Client: My target is a cytochrome b5 heme-binding domain-containing protein from flowering plants (Mesangiospermae), possibly just one domain of it: MDLTPQQLIQFNGSDPSKPIYVAINGRIYDVTAGKSFYGPGGAYAMFAGKDASRALAKMSKNEEDICPNLDGLSEKEMDVLNDWVKKFEAKYPVVGRVVS

My starting design is a 67-residue minibinder: QHIDMTGLSPEAVRDVKEFYRTLLEMKRSGKSDQQIAFKPMDLALKSPNEDATKAHAKALKQVLALQ

Modelled complex:
């Protein structure tokens, strides 16, 4: 299933009848099993329905870092992102890709 | 007391207590709030225990509020 960033927002946990998605490195993960973290009021709710690639690389919850842009990241920050991706792949189903 | 564990199994209570201790040790050892804030995500991705996730979030909030 391919989703635009605008379509991805619909899966931010606001509609309890829909799954919760987080995009990382172009892949969309179904994080509904982690809804205590990603659902409304959760510690990582800001990532729900959004691309968290830059935020995870930088270990940041700042809104400006909740985006797919990896420009200017250090080698260490890219290694951090790649480590997060491996962990998400092991835990949550990939359900699609983000498209332009 | 510090963390509401109402309705958690004995296994989940032990998990939350060890989780809280881990975060406190990070805080006391001088880890940044940034590192501490993402430790719950790291631990949840490694652990299959989802029934304590709300208690984990509360534990994180309490540790980050410490001075």
């Amino acid at each position: 299933m391919d989703l635009t960033p605008q379509q991805l927002i619909q899966f931010n946990g606001s509609d309890p009848s829909k799954p919760i998605y987080v995009a990382i490195n172009g892949r969309i993960y179904d994080v509904t099993a982690g809804k205590s973290f990603y659902g409304p009021g959760g510690a990582y709710a800001m990532f729900a329905g959004k691309d968290a690639s830059r935020a995870l690389a930088k270990m940041s919850k700042n809104e400006e870092d909740i985006c797919p842009n990896l420009d200017g990241l250090s080698e260490k920050e890219m290694d951090v992102l790649n480590d997060w991706v491996k962990k998400f792949e092991a835990k949550y189903p990939v359900v699609g890709r983000v498209v332009s | 007391q510090h963390i509401d564990m109402t309705g958690l199994s004995p296994e989940a209570v032990r998990d939350v207590k060890e989780f809280y201790r881990t975060l406190l040790e990070m805080k006391r050892s001088g880890k940044s709030d940034q590192q501490i804030a993402f430790k719950p995500m790291d631990l949840a991705l490694k652990s299959p225990n989802e029934d304590a996730t709300k208690a984990h979030a509360k534990a994180l909030k309490q540790v980050l509020a410490l001075q």

How does it sit?

Consultant: Every structure and binding effect here is a computed estimate, presumably reasonable but not measured. The binder's second helix lays Phe38, Met41 and Leu45 across a largely aromatic target surface that includes Tyr44, Phe47, Trp84 and Phe88. At the edge, binder Asp42 and Glu50 form salt bridges with target Lys87 and Lys91, and the third helix meets target Ser36 and Phe37. This design is our baseline, and any variant predicted to beat the baseline replaces it.

Client: Would the M41W+L60Q variant lose grip on the target?

Consultant: Yes, its predicted grip loosens greatly. Binder Met41 nestles among target Tyr38, Tyr44, Phe47, Leu56, Trp84 and Phe88, while binder Leu60 only grazes the surface. The variant has no reliable placement. A rigid tryptophan may not fit where flexible methionine does, though the two swaps aren't separated.

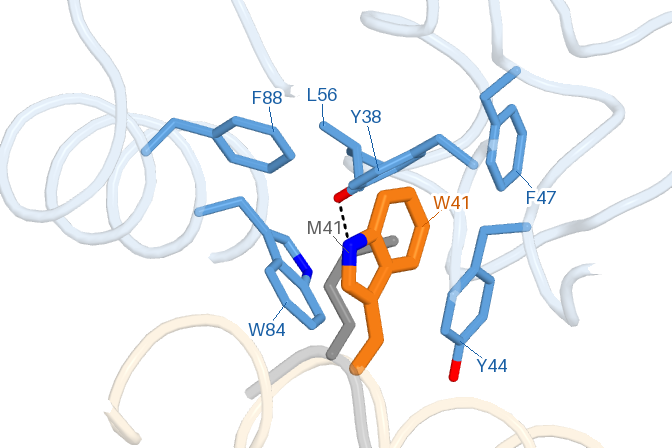
M41W among target Tyr44, Phe47 and Trp84, with the old side chain gray, the new one orange and target residues blue. Only one of the repeated predictions is pictured each time, with dashes for its possible hydrogen bonds; the discussion ignores those that don't recur across predictions.

Client: Would K54T+H56I count as affinity-maturing?

Consultant: No, predicted affinity stays about flat. On the binder's third helix, threonine brushes target Ser36 just as lysine does, and neither residue at 56 makes a lasting contact. Binder Glu50 picks up target Ala33, to no evident benefit.

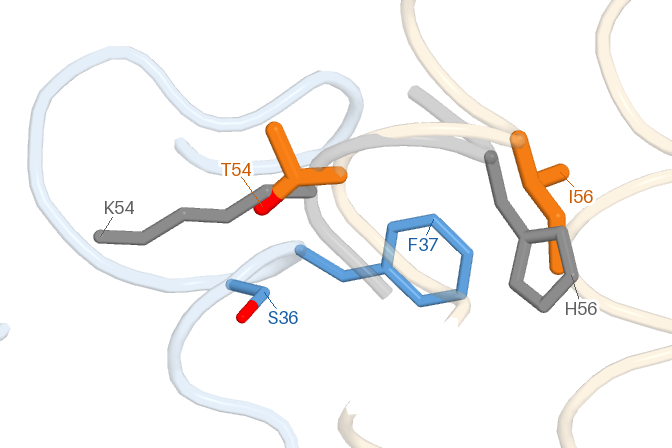
K54T+H56I near target Ser36 and Phe37.

Client: How does Q34V+H56M affect the bound state?

Consultant: It is predicted to be destabilised. Binder Gln34 hydrogen-bonds to the backbone of target Lys58 and leans on Met59, while binder His56 has no regular partner. The variant's position is uncertain. Valine's branched side chain is a poor helix former, which might contribute.

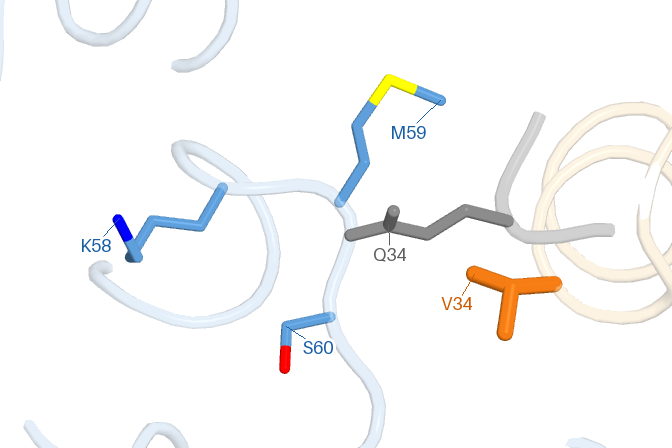
Q34V beside target Lys58, Met59 and Ser60.

Client: Is D42N+A44G a better binder, worse, or equivalent?

Consultant: Far worse, by prediction, with no convincing docked arrangement. Binder Asp42 rests on target Trp84 and pairs with Lys87, and binder Ala44 touches target Phe37. Asparagine removes the charge, while glycine removes a methyl group and loosens helices. Either could be responsible.

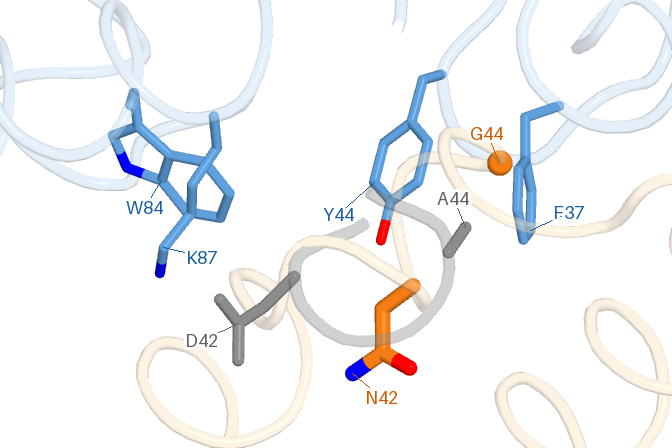
D42N+A44G laid onto the baseline pose, with target Phe37, Trp84 and Lys87.

Client: Which binds more tightly, Q34Y+P48Q+A57F+L60F or the baseline?

Consultant: The baseline, by a wide predicted margin. Of these binder residues, only Gln34 is much engaged, at target Lys58 and Met59. Three new rings might crowd the rim of the interface, but there is no dependable complex to confirm that.

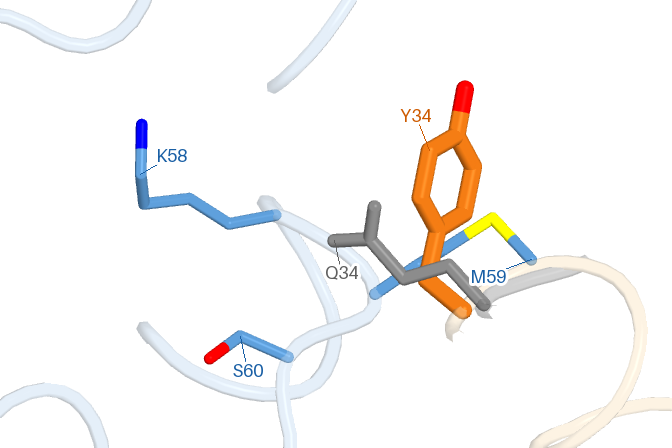
Q34Y beside target Lys58, Met59 and Ser60.

Client: Would D42N+A44I+L45Q+E50V loosen the hold?

Consultant: Yes, the modelled hold weakens sharply, and no clear binding mode remains. The binder gives up the acids that pair with target Lys87 and Lys91. Its Leu45, which lies against target Trp84, Phe88 and Tyr92, also turns polar, and its Ala44 grows bulkier. The blame can't be divided.

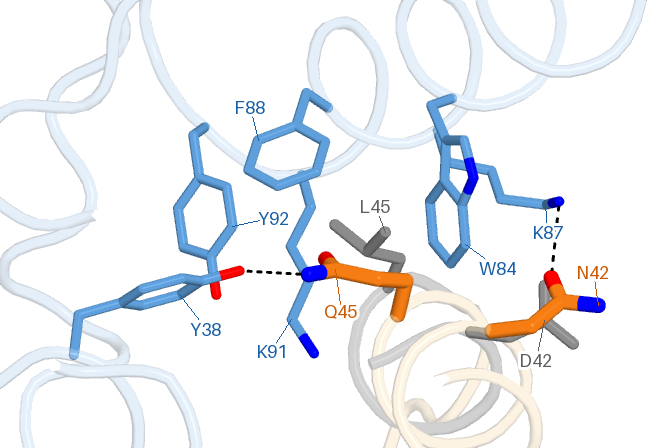
L45Q+D42N near target Trp84, Lys87, Phe88 and Lys91.

Client: Does L45E+K54L mature affinity?

Consultant: No, it severely erodes predicted affinity, leaving the placement unresolved. Binder Lys54 hardly reaches target Ser36 and tolerates threonine, so suspicion falls on Leu45. Glutamate there would probably bury a charge against the target's aromatic rings, a cost the nearby lysines may not repay.

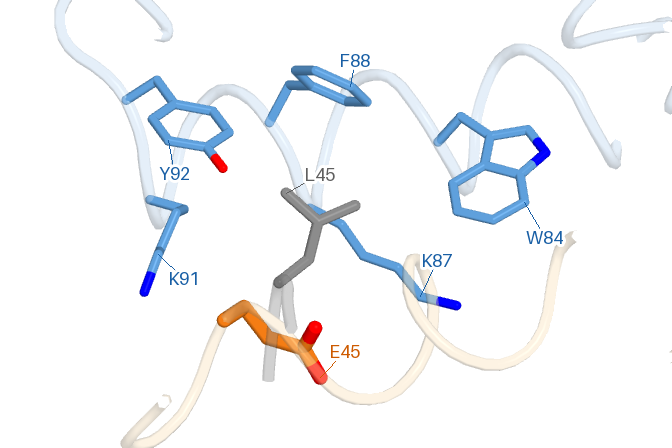
L45E laid onto the baseline pose, with target Trp84, Phe88 and Tyr92.

Client: What is the impact of Q34M+A44Y on the bound state?

Consultant: The computed bound state is destabilised, and its geometry is uncertain. Binder Ala44 sits close to the target, touching Phe37 and bonding through its backbone to Lys91, so tyrosine may lack room. Methionine also cannot reproduce binder Gln34's hydrogen bond.

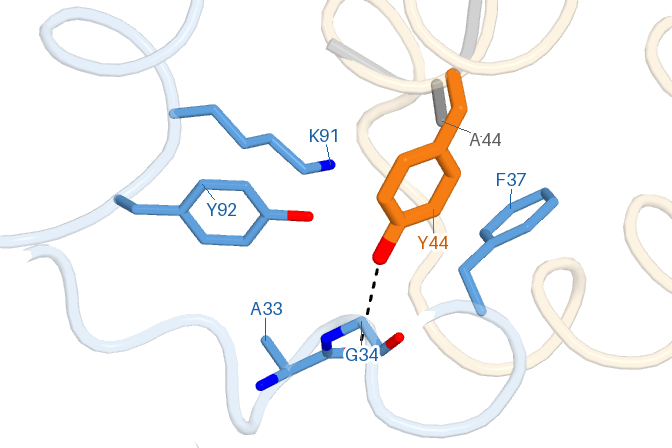
A44Y near target Phe37, Lys91 and Tyr92.

Client: How does L45Y+T53S rate: better, worse or equivalent?

Consultant: A worse binder in the prediction, without a trustworthy fit. Tyrosine keeps a hydrophobic face at binder position 45, but may fit less neatly than leucine beside target Trp84 and Phe88. Serine also trims binder Thr53, which meets target Ser36 and Phe37.

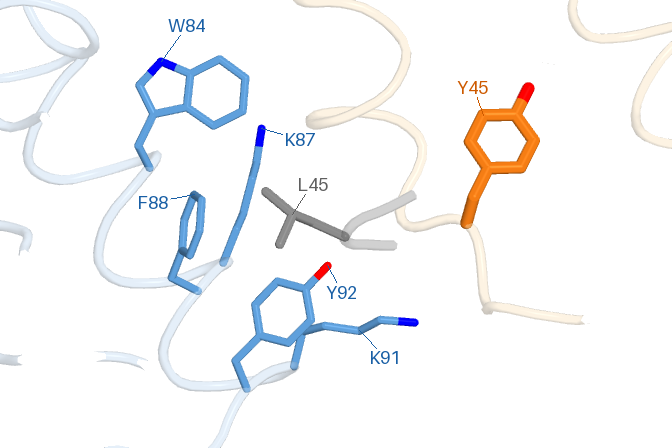
L45Y laid onto the baseline pose, with target Trp84, Phe88 and Tyr92.

Client: Between Q34A+Q35E+A37L+P40E and the baseline, which is tighter?

Consultant: The variant is predicted to be far tighter, and becomes the baseline. Binder Leu37 keeps the backbone hydrogen bond to target Tyr44 and adds packing against it. Binder Glu40 touches target Phe37 as proline does, Glu35 has no steady partner, and Ala34 gives up the bond to target Lys58, so that bond is dispensable. The third helix also engages, with His56 and Leu60 on target Phe37 and Ala57 on target Ser36, although binder Phe38 and Met41 each shed a contact. Better coverage of the target's rings plausibly helps, but no single swap can claim the gain.

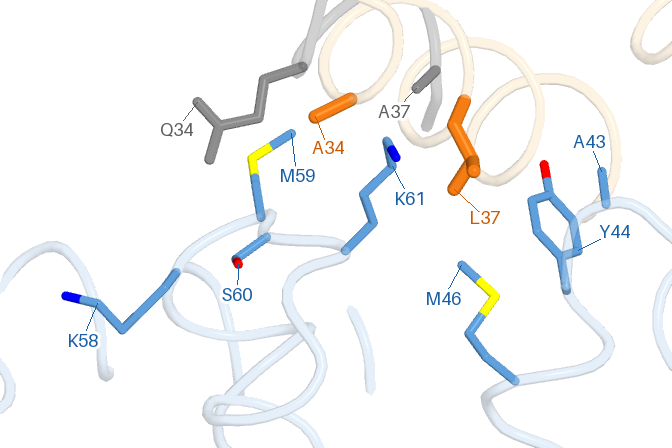
A37L+Q34A near target Tyr44, Lys58, Met59 and Lys61.

Client: Would F38I+M41V+D42N+K46Q lose grip?

Consultant: Yes, a great deal of its expected grip, and it finds no settled position. Binder Phe38 and Met41 both reach target Phe47, Leu56 and Trp84, where shorter, branched residues probably fall short. The salt bridge to target Lys87 goes too, and removing binder Lys46's like charge nearby doesn't compensate.

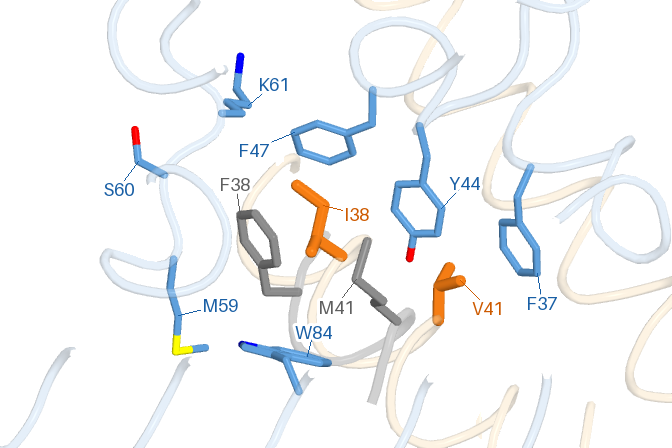
F38I+M41V laid onto the baseline pose, with target Tyr44, Phe47 and Trp84.

Client: Is A34L+L37F+F38S+A57G an affinity-maturing change?

Consultant: No, computed affinity drops steeply. The binder shifts: Leu34 and Phe37 now reach target Tyr44 and Trp84, Ser38 hydrogen-bonds to target Lys87, and Gly57 only skims the surface. New salt bridges appear, but binder Met41 loses target Tyr44 and Phe47. The added contacts apparently cannot replace the packing of binder Phe38 and Met41.

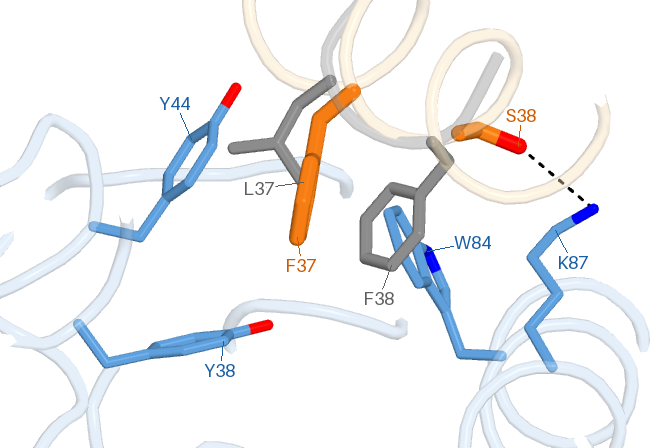
F38S+L37F with the old binder laid onto the new pose, near target Tyr44, Trp84 and Lys87.

Client: How would you characterise the bound state with M41Y+A44M+S47Y+K61F?

Consultant: Strongly destabilised, as modelled, with no credible docking. Larger side chains at binder positions 41 and 44 may overfill close-fitting sites. Binder Ser47, whose backbone bonds to target Lys91, changes as well, and phenylalanine cannot make binder Lys61's hydrogen bond to the backbone of target Gly41.

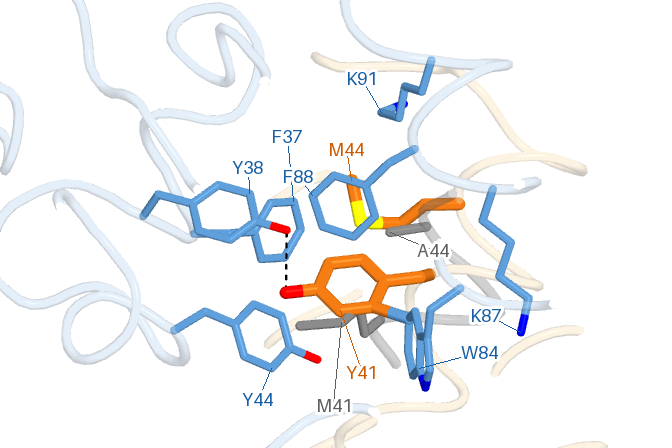
M41Y+A44M among target Phe37, Tyr44, Trp84 and Phe88.

Client: Evaluate F38Q+M41Q+K46Y+L64Y: better, worse or equivalent?

Consultant: A much worse predicted binder, which can't be placed with confidence. Glutamines at binder positions 38 and 41 would press polar amides against target Phe47, Leu56 and Trp84. Glutamine is roughly methionine's size, which hints that greasiness matters too, though the tyrosines near target Lys87 and Ala43 may contribute.

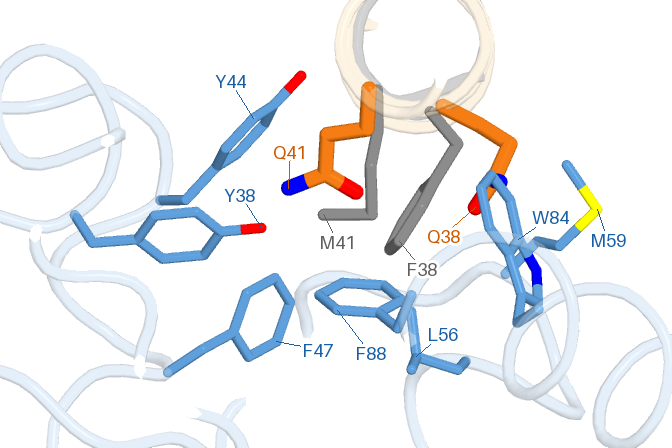
M41Q+F38Q laid onto the baseline pose, with target Phe47, Leu56 and Trp84.

Client: Compare E40D+K54E with the baseline: which holds more tightly?

Consultant: The variant does, in the prediction, so both swaps carry forward. At binder position 40, the shorter aspartate trades packing on target Phe37 for a hydrogen bond to Tyr44. Binder Glu54 merely brushes target Ser36, as lysine does. Meanwhile binder Leu37 loses its backbone bond and Met41 loses target Leu56, so the contacts don't fully explain the gain.

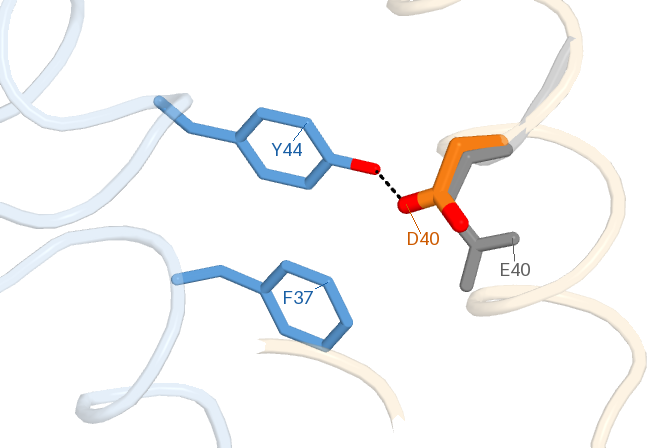
E40D beside target Phe37 and Tyr44.

Client: If A34L+L45K were made, would its grip slacken?

Consultant: Yes, drastically, according to the prediction, which offers no firm pose. Lysine in place of binder Leu45 would bring a positive charge beside target Lys87 and Lys91, probably repelling them. Binder Ala34, now against target Lys61, may also have little room to grow.

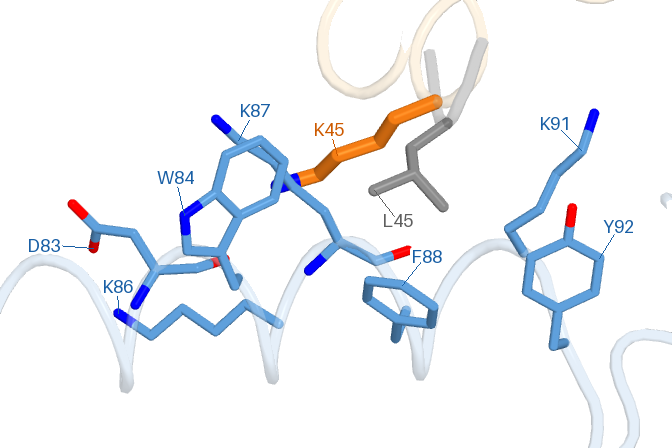
L45K laid onto the baseline pose, with target Trp84, Lys87 and Lys91.

Client: Would you consider M5L+D40A affinity-maturing?

Consultant: Yes, it matures predicted affinity and becomes the baseline. Binder position 5 lies in a loop and makes no regular target contact either way. Ala40 forfeits the hydrogen bond to target Tyr44, but binder Leu37 regains its backbone bond to that residue, and Met41 recovers target Leu56. Binder Ala34 slips off target Lys61. A small residue at 40 may let the helix seat better, though that swap isn't isolated.

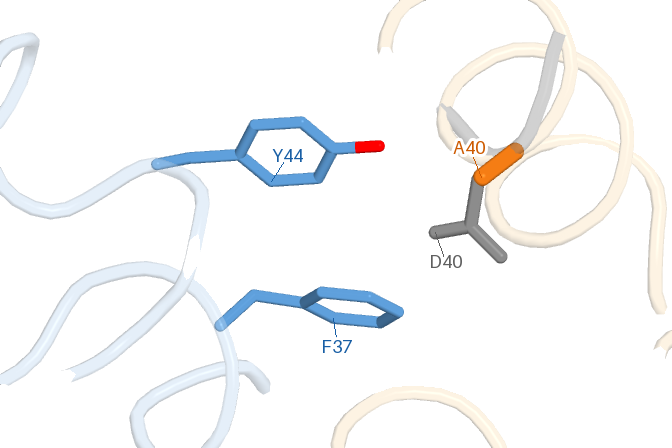
D40A beside target Phe37 and Tyr44.

Client: What does M41R+L60M do to the bound state?

Consultant: It is expected to be heavily destabilised, with no well-defined arrangement. Arginine would push a charge into the hydrophobic site that binder Met41 fills, which is the likelier cause. However, binder Leu60 now lies against target Phe37, Ala43 and Tyr44, so replacing it could matter too.

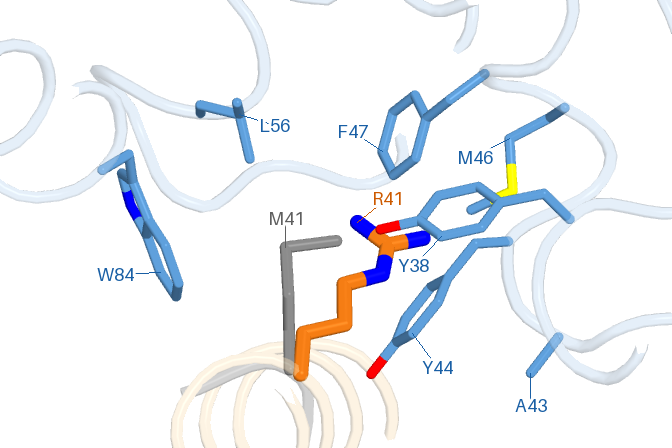
M41R laid onto the baseline pose, with target Tyr44, Phe47 and Trp84.

Client: Is L37Y+A40Y better, worse or equivalent?

Consultant: A far worse binder, as computed. Binder Tyr37 keeps leucine's packing partners and hydrogen-bonds to the backbone of target Ala43, while binder Tyr40 covers target Phe37 and Tyr44. Yet binder Leu60 loses those same rings, and Phe38 loses target Leu56. The tyrosines seem to displace packing that is worth more than their own.

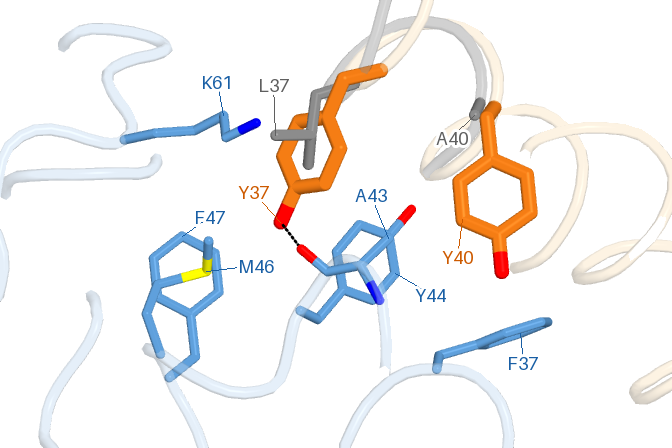
L37Y+A40Y near target Phe37, Ala43 and Tyr44.

Client: Which design comes out best overall?

Consultant: The one carrying M5L+Q34A+Q35E+A37L+P40A+K54E relative to the start. It is predicted to bind far better, with a confidently modelled interface: QHIDLTGLSPEAVRDVKEFYRTLLEMKRSGKSDAEILFKAMDLALKSPNEDATEAHAKALKQVLALQ

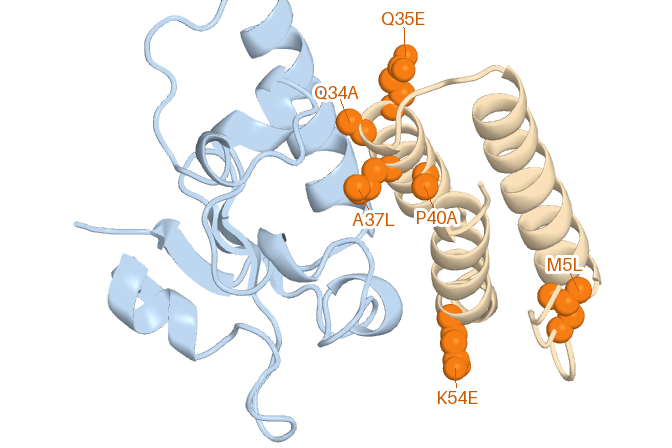
The final complex, with the target pale blue, the binder pale orange and side chains that differ from the start as orange spheres.

Client: So what does this target want from a binder?

Consultant: The predictions favor a helix with a closely fitted hydrophobic face. That means an aromatic Phe38 against target Phe47, Met59 and Trp84, a flexible Met41 among target Tyr44, Phe47 and Phe88, and an aliphatic Leu45 beside target Trp84 and Tyr92. Around them, the favored binder has Leu37 on target Tyr44, an acidic Asp42 facing target Lys87, and small residues at 34, 40 and 44. Its third helix covers target Phe37 with Thr53, His56, Ala57 and Leu60.

Since the swaps come in groups, rules for single positions are inferences. Still, the predictions argue against charged or polar residues at binder positions 38, 41 and 45, against shortening 38 and 41, and against adding rings at 37, 40, 41, 44 or 45. Extra contacts at the rim appear to be a poor trade when they disturb the central packing.